This site asks a binder to solve two chemical problems at once. A patch of nonpolar side chains needs covering, while the acids, amides and backbone groups around it need hydrogen-bond partners to replace the water they lose. The target is a sucrose-phosphatase C-terminal domain-containing protein from a Chloroflexota bacterium, and the binder is an antibody Fv. All complexes described here are models, and the binding outcomes drawn from them are predictions, not measurements.

Target sequence: MNMSERVNREIGELHQFFEDWFLGKLPQTKEAFARFSSHMAEDFHIIPPSGAIISREELINNLWNAHNNTDAEFKIWVENIQVYVRPSFIYATYEEWQRRDGETTVRLSTAIFQEIEGAANQLQWLHVHETWMKP

Starting binder: VH: QVQLQQPGAELVMPGASVKLSCKASGYTFSSYYMHWVKQRPGEGLEWIGEIQVKKGTTNDNQKFKGKATLTVDKSSSTAYMQLSSLTSEDSAVYYCARSPMHVYYGNYIDYWGQGTSVTVSS VL: DIQMTQSPSSLSASLGGKVTITCKASQDISKKLAWYQHKPGKGPRLLIHYTSVLEPGIPSRFSGSGSGRDYSFSISNLEPVDIATYYCLQYYDGYTFGAGTKLELK

Predicted starting complex, target first:
Amino acid sequence: MNMSERVNREIGELHQFFEDWFLGKLPQTKEAFARFSSHMAEDFHIIPPSGAIISREELINNLWNAHNNTDAEFKIWVENIQVYVRPSFIYATYEEWQRRDGETTVRLSTAIFQEIEGAANQLQWLHVHETWMKP
Amino acid sequence: QVQLQQPGAELVMPGASVKLSCKASGYTFSSYYMHWVKQRPGEGLEWIGEIQVKKGTTNDNQKFKGKATLTVDKSSSTAYMQLSSLTSEDSAVYYCARSPMHVYYGNYIDYWGQGTSVTVSS
Amino acid sequence: DIQMTQSPSSLSASLGGKVTITCKASQDISKKLAWYQHKPGKGPRLLIHYTSVLEPGIPSRFSGSGSGRDYSFSISNLEPVDIATYYCLQYYDGYTFGAGTKLELK
């Protein structure tokens, strides 16, 4: 499996994990949560469209507490993944689509990865930066 | 449009109990927390506690343990707070307010009711 | 329990002016700090969450900043509709309001 296929799989699978997690389709256990937590670098940060900087520790705590948190319509998926391989890291751009309680939103996201042994798809997330798009 | 409807006023006797209601509309009730907040005349805002509507679990300010009991009725989209053993110290405006479960920003309170004025005659 | 110290307790300012209100937490609250406007006879209104993120529909003359324990909130180009009491709220661990700041116009 080439690098582009592995990155496509990682991005898709992690967003499916988020959907299943919020809907309560996964058990609230450290084992199930590891699909997210073991793939985030220790110094991982995400910058949502507001420009706030959210640490790995904050994101882990908030996401854990967001398990099974909605009965509303909720779907999250990705489109238009573009992968760029560099000598010591990989980055990708993609669209993160959400349907939530009758409303659709889209974020244009940039993610930075490195290879890691023992993780699914052998990729670790280093950073994500998001901006709003129009659906 | 999000609305949290509360009765305007309640007049109650010392030593009694009262059950305050908060009717939610315009959103999926079970996807949010409901909070209760007290404001005595001339004083600031004081958090009483929260209930996660979907799970029915509560997190209460220890100051109000034994005084306030939070419940929900999902079928009517209504949150309740029962205040027991009322004294003049319980005379206040009581607000309901909701918060989302936000992955990035945390669970800030985003919408409030208009408040119920509780008067305990002494 | 996290304590919030809000200053000042009251302000008097002129139309078109600027005011700044501060809140200090008893510990690091990781920017989980919101600001509310409260007018008599109404429920409080959320202005800002996560220190600096403006709510939709709130004018850009409202702003917030800070980190760690120290947070501030400013209103520029003051208008008569800004007469209110303003509260900070920490929501990092439990929920604690500041004591409030009453804003009046000269």
């Amino acid at each position: 499996m080439n690098m582009s296929e592995r990155v496509n799989r990682e991005i898709g699978e992690l967003h499916q994990f988020f959907e299943d997690w919020f809907l309560g389709k996964l058990p609230q256990t450290k084992e199930a949560f590891a699909r997210f937590s073991s793939h985030m670098a220790e110094d991982f940060h995400i910058i949502p469209p507001s420009g706030a900087i959210i640490s790995r520790e904050e994101l882990i705590n908030n996401l854990w507490n967001a398990h099974n948190n909605t009965d509303a319509e909720f779907k999250i998926w990705v489109e238009n993944i573009q992968v760029y391989v560099r000598p010591s890291f990989i980055y990708a751009t993609y669209e993160e689509w959400q349907r939530r309680d009758g409303e659709t939103t889209v974020r244009l996201s940039t993610a930075i990865f490195q290879e890691i042994e023992g993780a699914a798809n052998q990729l670790q997330w280093l950073h994500v930066h998001e901006t709003w798009m129009k659906p | 449009q999000v609305q949290l409807q509360q009765p305007g006023a309640e007049l109650v006797m010392p030593g009694a109990s009262v059950k305050l209601s908060c009717k939610a509309s315009g959103y999926t009730f079970s996807s949010y927390y409901m909070h209760w907040v007290k404001q005595r005349p001339g004083e600031g805002l004081e958090w009483i506690g929260e209930i996660q509507v979907k799970k029915g679990t509560t997190n209460d300010n220890q100051k109000f343990k034994g005084k306030a009991t939070l419940t929900v009725d999902k079928s009517s989209s209504t949150a309740y707070m029962q205040l027991s053993s009322l004294t003049s110290e319980d005379s206040a405006v009581y607000y309901c307010a909701r918060s989302p479960m936000h992955v990035y920003y945390g669970n800030y309170i985003d919408y409030w009711g208009q408040g119920t004025s509780v008067t305990v005659s002494s | 329990d996290i304590q919030m110290t809000q200053s000042p307790s009251s302000l008097s300012a002129s139309l078109g002016g600027k005011v700044t209100i501060t809140c200090k937490a008893s510990q690091d609250i990781s920017k989980k700090l919101a600001w509310y406007q409260h007018k008599p006879g109404k429920g409080p209104r959320l202005l800002i969450h996560y220190t600096s993120v403006l709510e939709p529909g709130i004018p850009s003359r409202f702003s917030g900043s800070g980190s760690g324990r120290d947070y501030s909130f400013s209103i520029s180009n003051l208008e008569p509709v800004d007469i209110a009491t303003y509260y900070c709220l920490q929501y990092y661990d439990g929920y604690t309001f500041g004591a409030g700041t009453k804003l009046e116009l000269k």

HC and LC mark the binder's heavy and light chains, each numbered sequentially from its first residue. Each candidate is built on the baseline, the best design up to that point, and compared with it.

At the start, HC CDR-H1 and CDR-H2 face a polar target loop running from H67 to A72. HC Y104, in CDR-H3, lies against target I46, P48, I54 and L59, while the light chain reaches the target helix carrying E58 and N62.

## Candidate 1

Q: What happens with HC S31R+Y105Q?

A: The candidate is predicted to bind far more weakly, and the baseline stays. HC S31, in CDR-H1, normally hydrogen-bonds to target T70 and the backbone of D71. HC Y105, in CDR-H3, rests on target P48 and hydrogen-bonds to S50. Arginine may be too long for the serine's niche, and glutamine has no ring to lay against proline. However, the model finds no reliable placement, so the new contacts are unknown and neither substitution can be singled out.

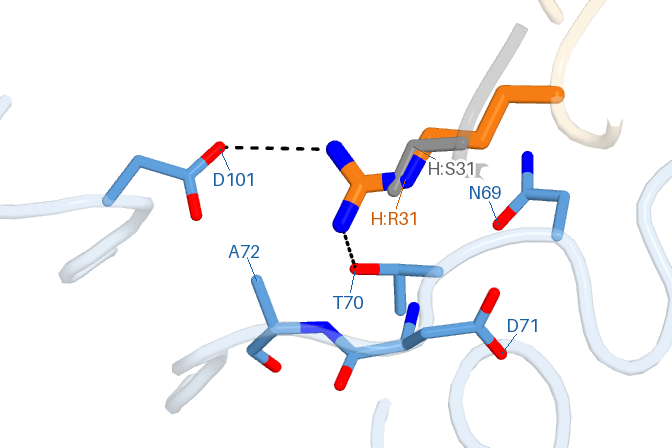
HC S31R beside target T70, D71 and D101, with the old side chain gray, the new one orange and target residues blue. Throughout, dashed lines are the polar contacts of just the one model drawn; the discussion ignores those that don't recur across predictions.

## Candidate 2

Q: How does HC S30D, in CDR-H1, fare?

A: It ranks far lower and is dropped. The serine sits against target D71 and hydrogen-bonds to it. The new complex is too uncertain to read, but a likely explanation is that aspartate replaces a hydrogen-bond donor with a negative charge right beside another acid.

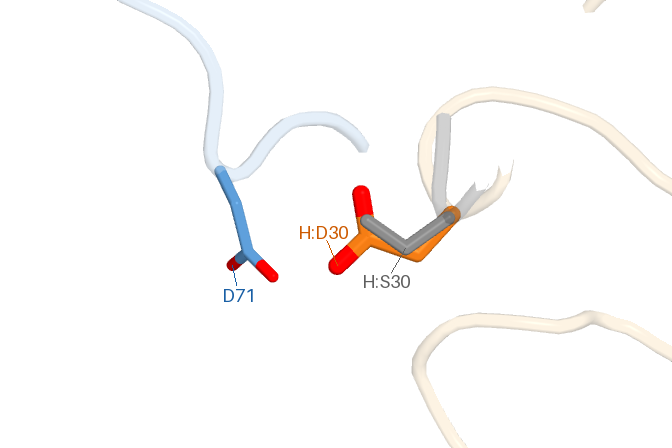
HC S30D with target D71.

## Candidate 3

Q: What does HC M101Q+LC K32R do?

A: This pair is predicted to bind more tightly and becomes the baseline. In CDR-H3, methionine lay against target N69. Glutamine keeps that contact, adds A66 and hydrogen-bonds to the backbone of N65. In CDR-L1, lysine hydrogen-bonded to target N62, whereas arginine lies along E58 and forms a salt bridge with it. HC K55 also gains contact with target N68. Both new side chains plausibly suit this polar surface, but their shares of the gain cannot be separated.

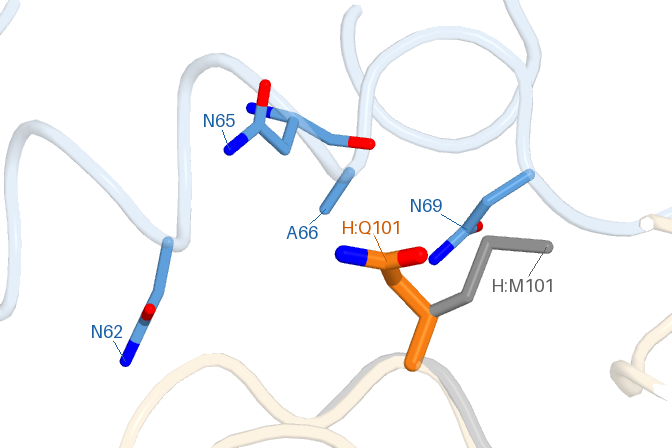
HC M101Q among target N62, N65, A66 and N69.

## Candidate 4

Q: What is the effect of LC Y50R, in CDR-L2?

A: A weaker binder is expected, so tyrosine stays. Its ring covers target A52 and I54 while its hydroxyl hydrogen-bonds to E58. Arginine still meets I54, bonds to the backbone of I53 and makes a salt bridge with E58, but gives up A52. The charge pair apparently does not repay the lost ring, perhaps because LC R32 already partners that glutamate.

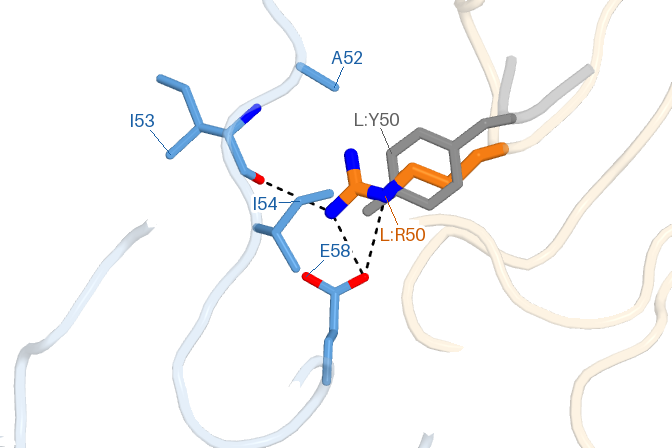
LC Y50R near target A52, I53, I54 and E58.

## Candidate 5

Q: Where does LC Y95F, in CDR-L3, leave the design?

A: It ranks higher and is carried forward. The substitution removes only a hydroxyl, and neither ring makes steady contact with the target. Elsewhere, the backbone of HC Y104 gains a hydrogen bond to target N62. An indirect effect on how CDR-H3 sits is possible, though the contacts do not establish the cause.

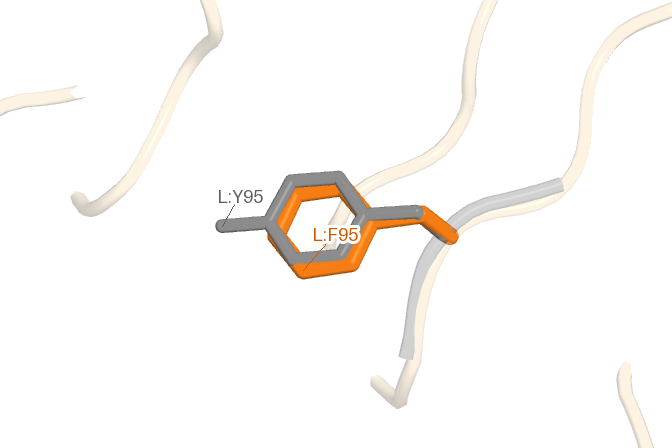
LC Y95F, with no target residue close enough to be drawn.

## Candidate 6

Q: How does LC R32I compare with the baseline?

A: It is predicted to bind more weakly and is set aside. Arginine lies against target E58 and pairs with its charge, while the short, nonpolar isoleucine makes no lasting target contact. Because this substitution comes alone, it supports the inference that reach and positive charge are useful here.

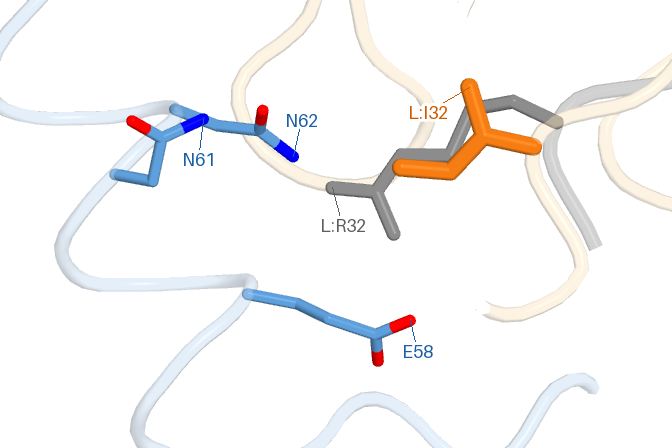
LC R32I near target E58, N61 and N62.

## Candidate 7

Q: What follows from HC Q101M+LC R32K?

A: The candidate ranks lower, and the baseline holds. This restores both starting residues while keeping LC F95. In the baseline, glutamine lies on target N65 and A66, and methionine goes back to N69. Lysine trades the E58 salt bridge for a hydrogen bond to target N62, and HC K55 loses its bond to the backbone of target H67. The result agrees with candidate 3, again without separating the two positions. It also suggests that lysine, despite its charge, need not find the same partner as arginine.

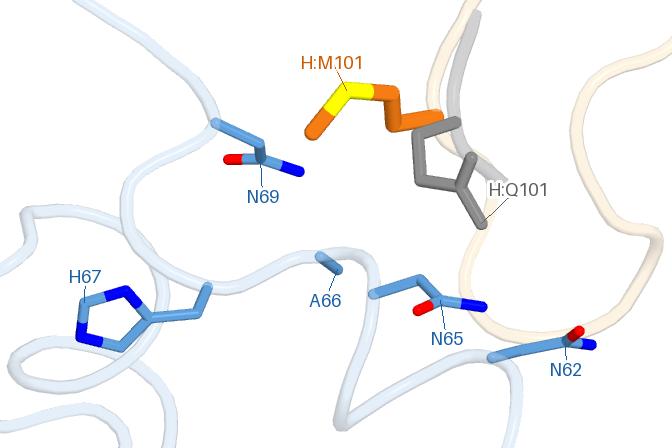
HC Q101M among target N65, A66, H67 and N69.

## Candidate 8

Q: What comes of LC V53I, in CDR-L2?

A: Predicted binding is about the same, and valine is retained. Both side chains rest against target S50. The extra carbon finds no new partner, which suggests a little spare room but little to gain from filling it.

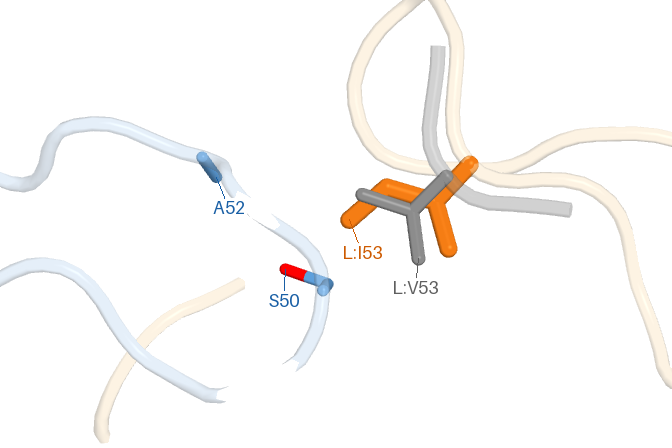
LC V53I beside target S50 and A52.

## Candidate 9

Q: How does the design respond to LC Y50M?

A: It is expected to be a much weaker binder, so the substitution is discarded. Methionine only grazes target E58, losing tyrosine's hydrogen bond and its cover of A52 and I54. LC V53 also comes away from target S50, and a new bond from HC Q101 to the backbone of target N65 does not compensate. Taken with candidate 4, this suggests the position needs both a broad face and a polar tip. Arginine preserves part of that arrangement, and methionine almost none.

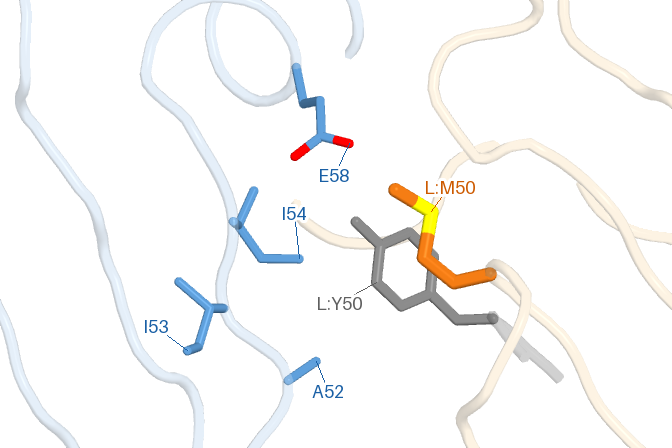
LC Y50M near target A52, I54 and E58.

## Candidate 10

Q: What results from HC Y27E+Y104H?

A: The pair ranks far lower and is not kept. HC Y104 spans the target's nonpolar patch and hydrogen-bonds to R107 and E130. The smaller histidine keeps I46, P48 and the backbone bond to N62, but loses I54, L59 and both bonds at the tip.

In CDR-H1, HC Y27 only brushes target D101, and glutamate has no steady contact. Nearby, HC T28 loses target A72 and HC S31 loses T70, although LC R32 gains a bond to target N62. The poorly filled patch is a plausible cause, but a disturbed CDR-H1 may contribute too.

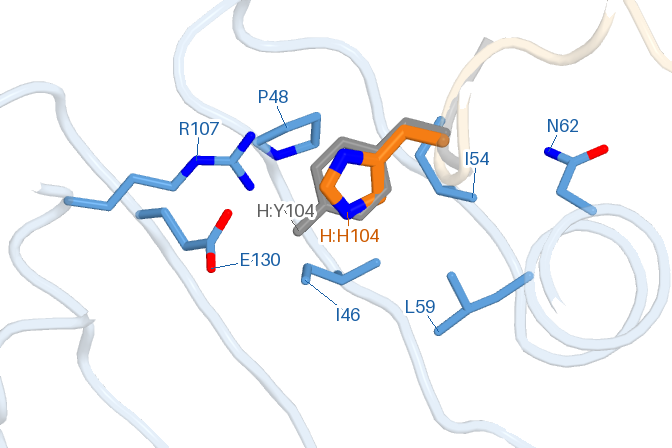
HC Y104H with target I46, P48, I54, L59, R107 and E130.

## Candidate 11

Q: How does HC S31R+H102K turn out?

A: Much weaker binding is predicted, leaving the baseline in place. Arginine abandons serine's bonds to target T70 and D71 and reaches D101, forming a salt bridge but approaching the like charge of target R100. HC S30 and K54 each lose an interaction with target D71, and HC T28 leaves A72.

In CDR-H3, lysine lies against target N62, which histidine scarcely reached, and HC Y104 and Y105 gain some packing. These additions apparently cannot offset the disrupted loop contacts. Both candidates carrying HC S31R fare badly, which casts suspicion on it, though it is never tested alone.

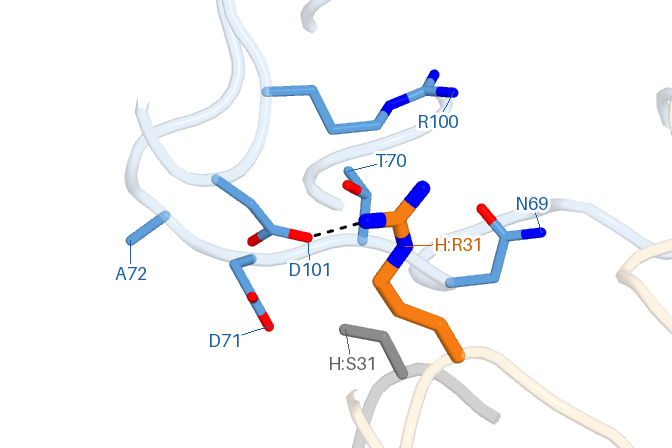
HC S31R with target T70, D71, R100 and D101.

## Candidate 12

Q: What about HC Q101W?

A: It ranks about level with the baseline, and glutamine stays. Tryptophan keeps the contacts with target N65 and A66, adds N62 and hydrogen-bonds to that residue's backbone. HC S31 also gains a bond to the backbone of target A72. The position evidently has room for a large ring, but the added contacts bring no clear predicted benefit.

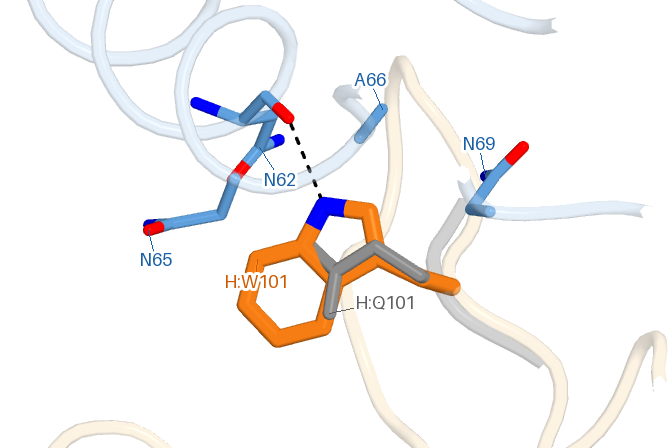
HC Q101W among target N62, N65 and A66.

## Candidate 13

Q: What is the outcome of HC P100I+Q101G, in CDR-H3?

A: The candidate is expected to be a stronger binder and becomes the baseline. Neither proline nor isoleucine steadily contacts the target. Glycine gives up glutamine's contacts with target N65 and A66 and only skims N69. HC S31 gains a bond to the backbone of target A72, but that also appears in candidate 12 without a gain, so the contacts leave this result unexplained. Removing proline's constraint and adding glycine's flexibility may let the loop settle better, though neither substitution can take the credit alone.

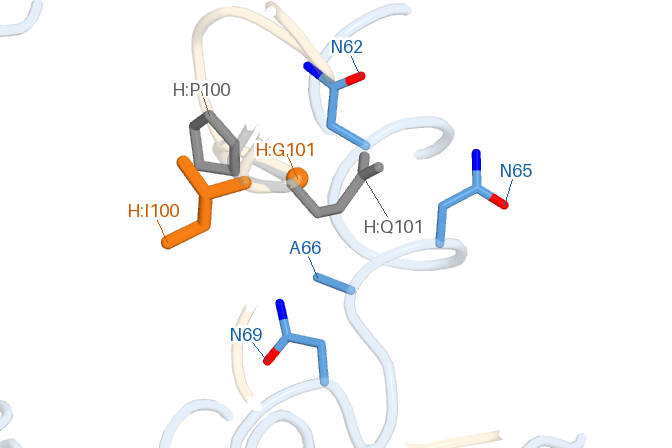
HC P100I+Q101G near target N62, N65, A66 and N69.

## Candidate 14

Q: What happens with HC G106N+LC R32S?

A: It is predicted to bind far more weakly and is dropped. The CDR-H3 glycine lightly touches target N62 and the arginine pairs with E58, but neither replacement holds a target contact. The binder shifts position: HC Y104 leaves target I46 and P48 for F18 and F22, while HC V103 loses its backbone bond to N62 and meets F74. Losing the salt bridge fits candidate 6, and asparagine may also restrict a loop shape that glycine allows. Either could drive the shift.

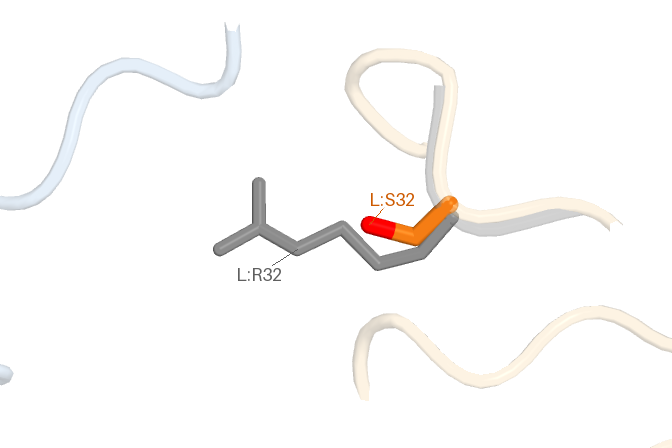
LC R32S, with the old binder laid onto the new pose and no target residue close enough to be drawn.

## The final design

The best design is candidate 13, which differs from the start by HC P100I+M101G and LC K32R+Y95F. It is predicted to bind far more tightly than the starting antibody, and its interface is modelled with confidence.

Final binder: VH: QVQLQQPGAELVMPGASVKLSCKASGYTFSSYYMHWVKQRPGEGLEWIGEIQVKKGTTNDNQKFKGKATLTVDKSSSTAYMQLSSLTSEDSAVYYCARSIGHVYYGNYIDYWGQGTSVTVSS VL: DIQMTQSPSSLSASLGGKVTITCKASQDISKRLAWYQHKPGKGPRLLIHYTSVLEPGIPSRFSGSGSGRDYSFSISNLEPVDIATYYCLQYYDGFTFGAGTKLELK

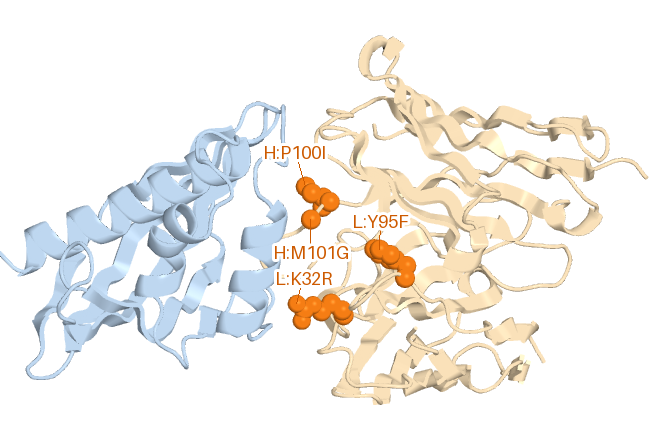
The whole final complex, with the target pale blue, the binder pale orange and side chains that differ from the start as orange spheres.

## What this target wants

The predictions favor tyrosines where nonpolar surface meets polar partners. HC Y104 covers target I46, P48, I54 and L59 while bonding to R107 and E130. HC Y105 meets target P48, I54 and S50, and LC Y50 bridges target A52 and I54 to E58. Of these, only LC Y50 is tested alone.

Along the target loop from H67 to A72, the models favor keeping the small hydroxyl side chains of HC T28, S30 and S31, backed by HC K54 and K55. On the helix, they favor LC R32 paired with target E58, with the backbones of HC V103 and Y104 bonding to N62. Away from steady contact, they prefer LC F95 and the combination of HC I100 and G101.

The predictions argue against an acid at HC 30, a short uncharged residue at LC 32, and arginine or methionine at LC 50. Less certainly, they disfavor arginine at HC 31, smaller replacements for the CDR-H3 tyrosines, and asparagine at HC 106. Extra bulk at LC 53 or HC 101 brings no expected gain, and a new salt bridge is no assurance of one when it displaces contacts that already fit.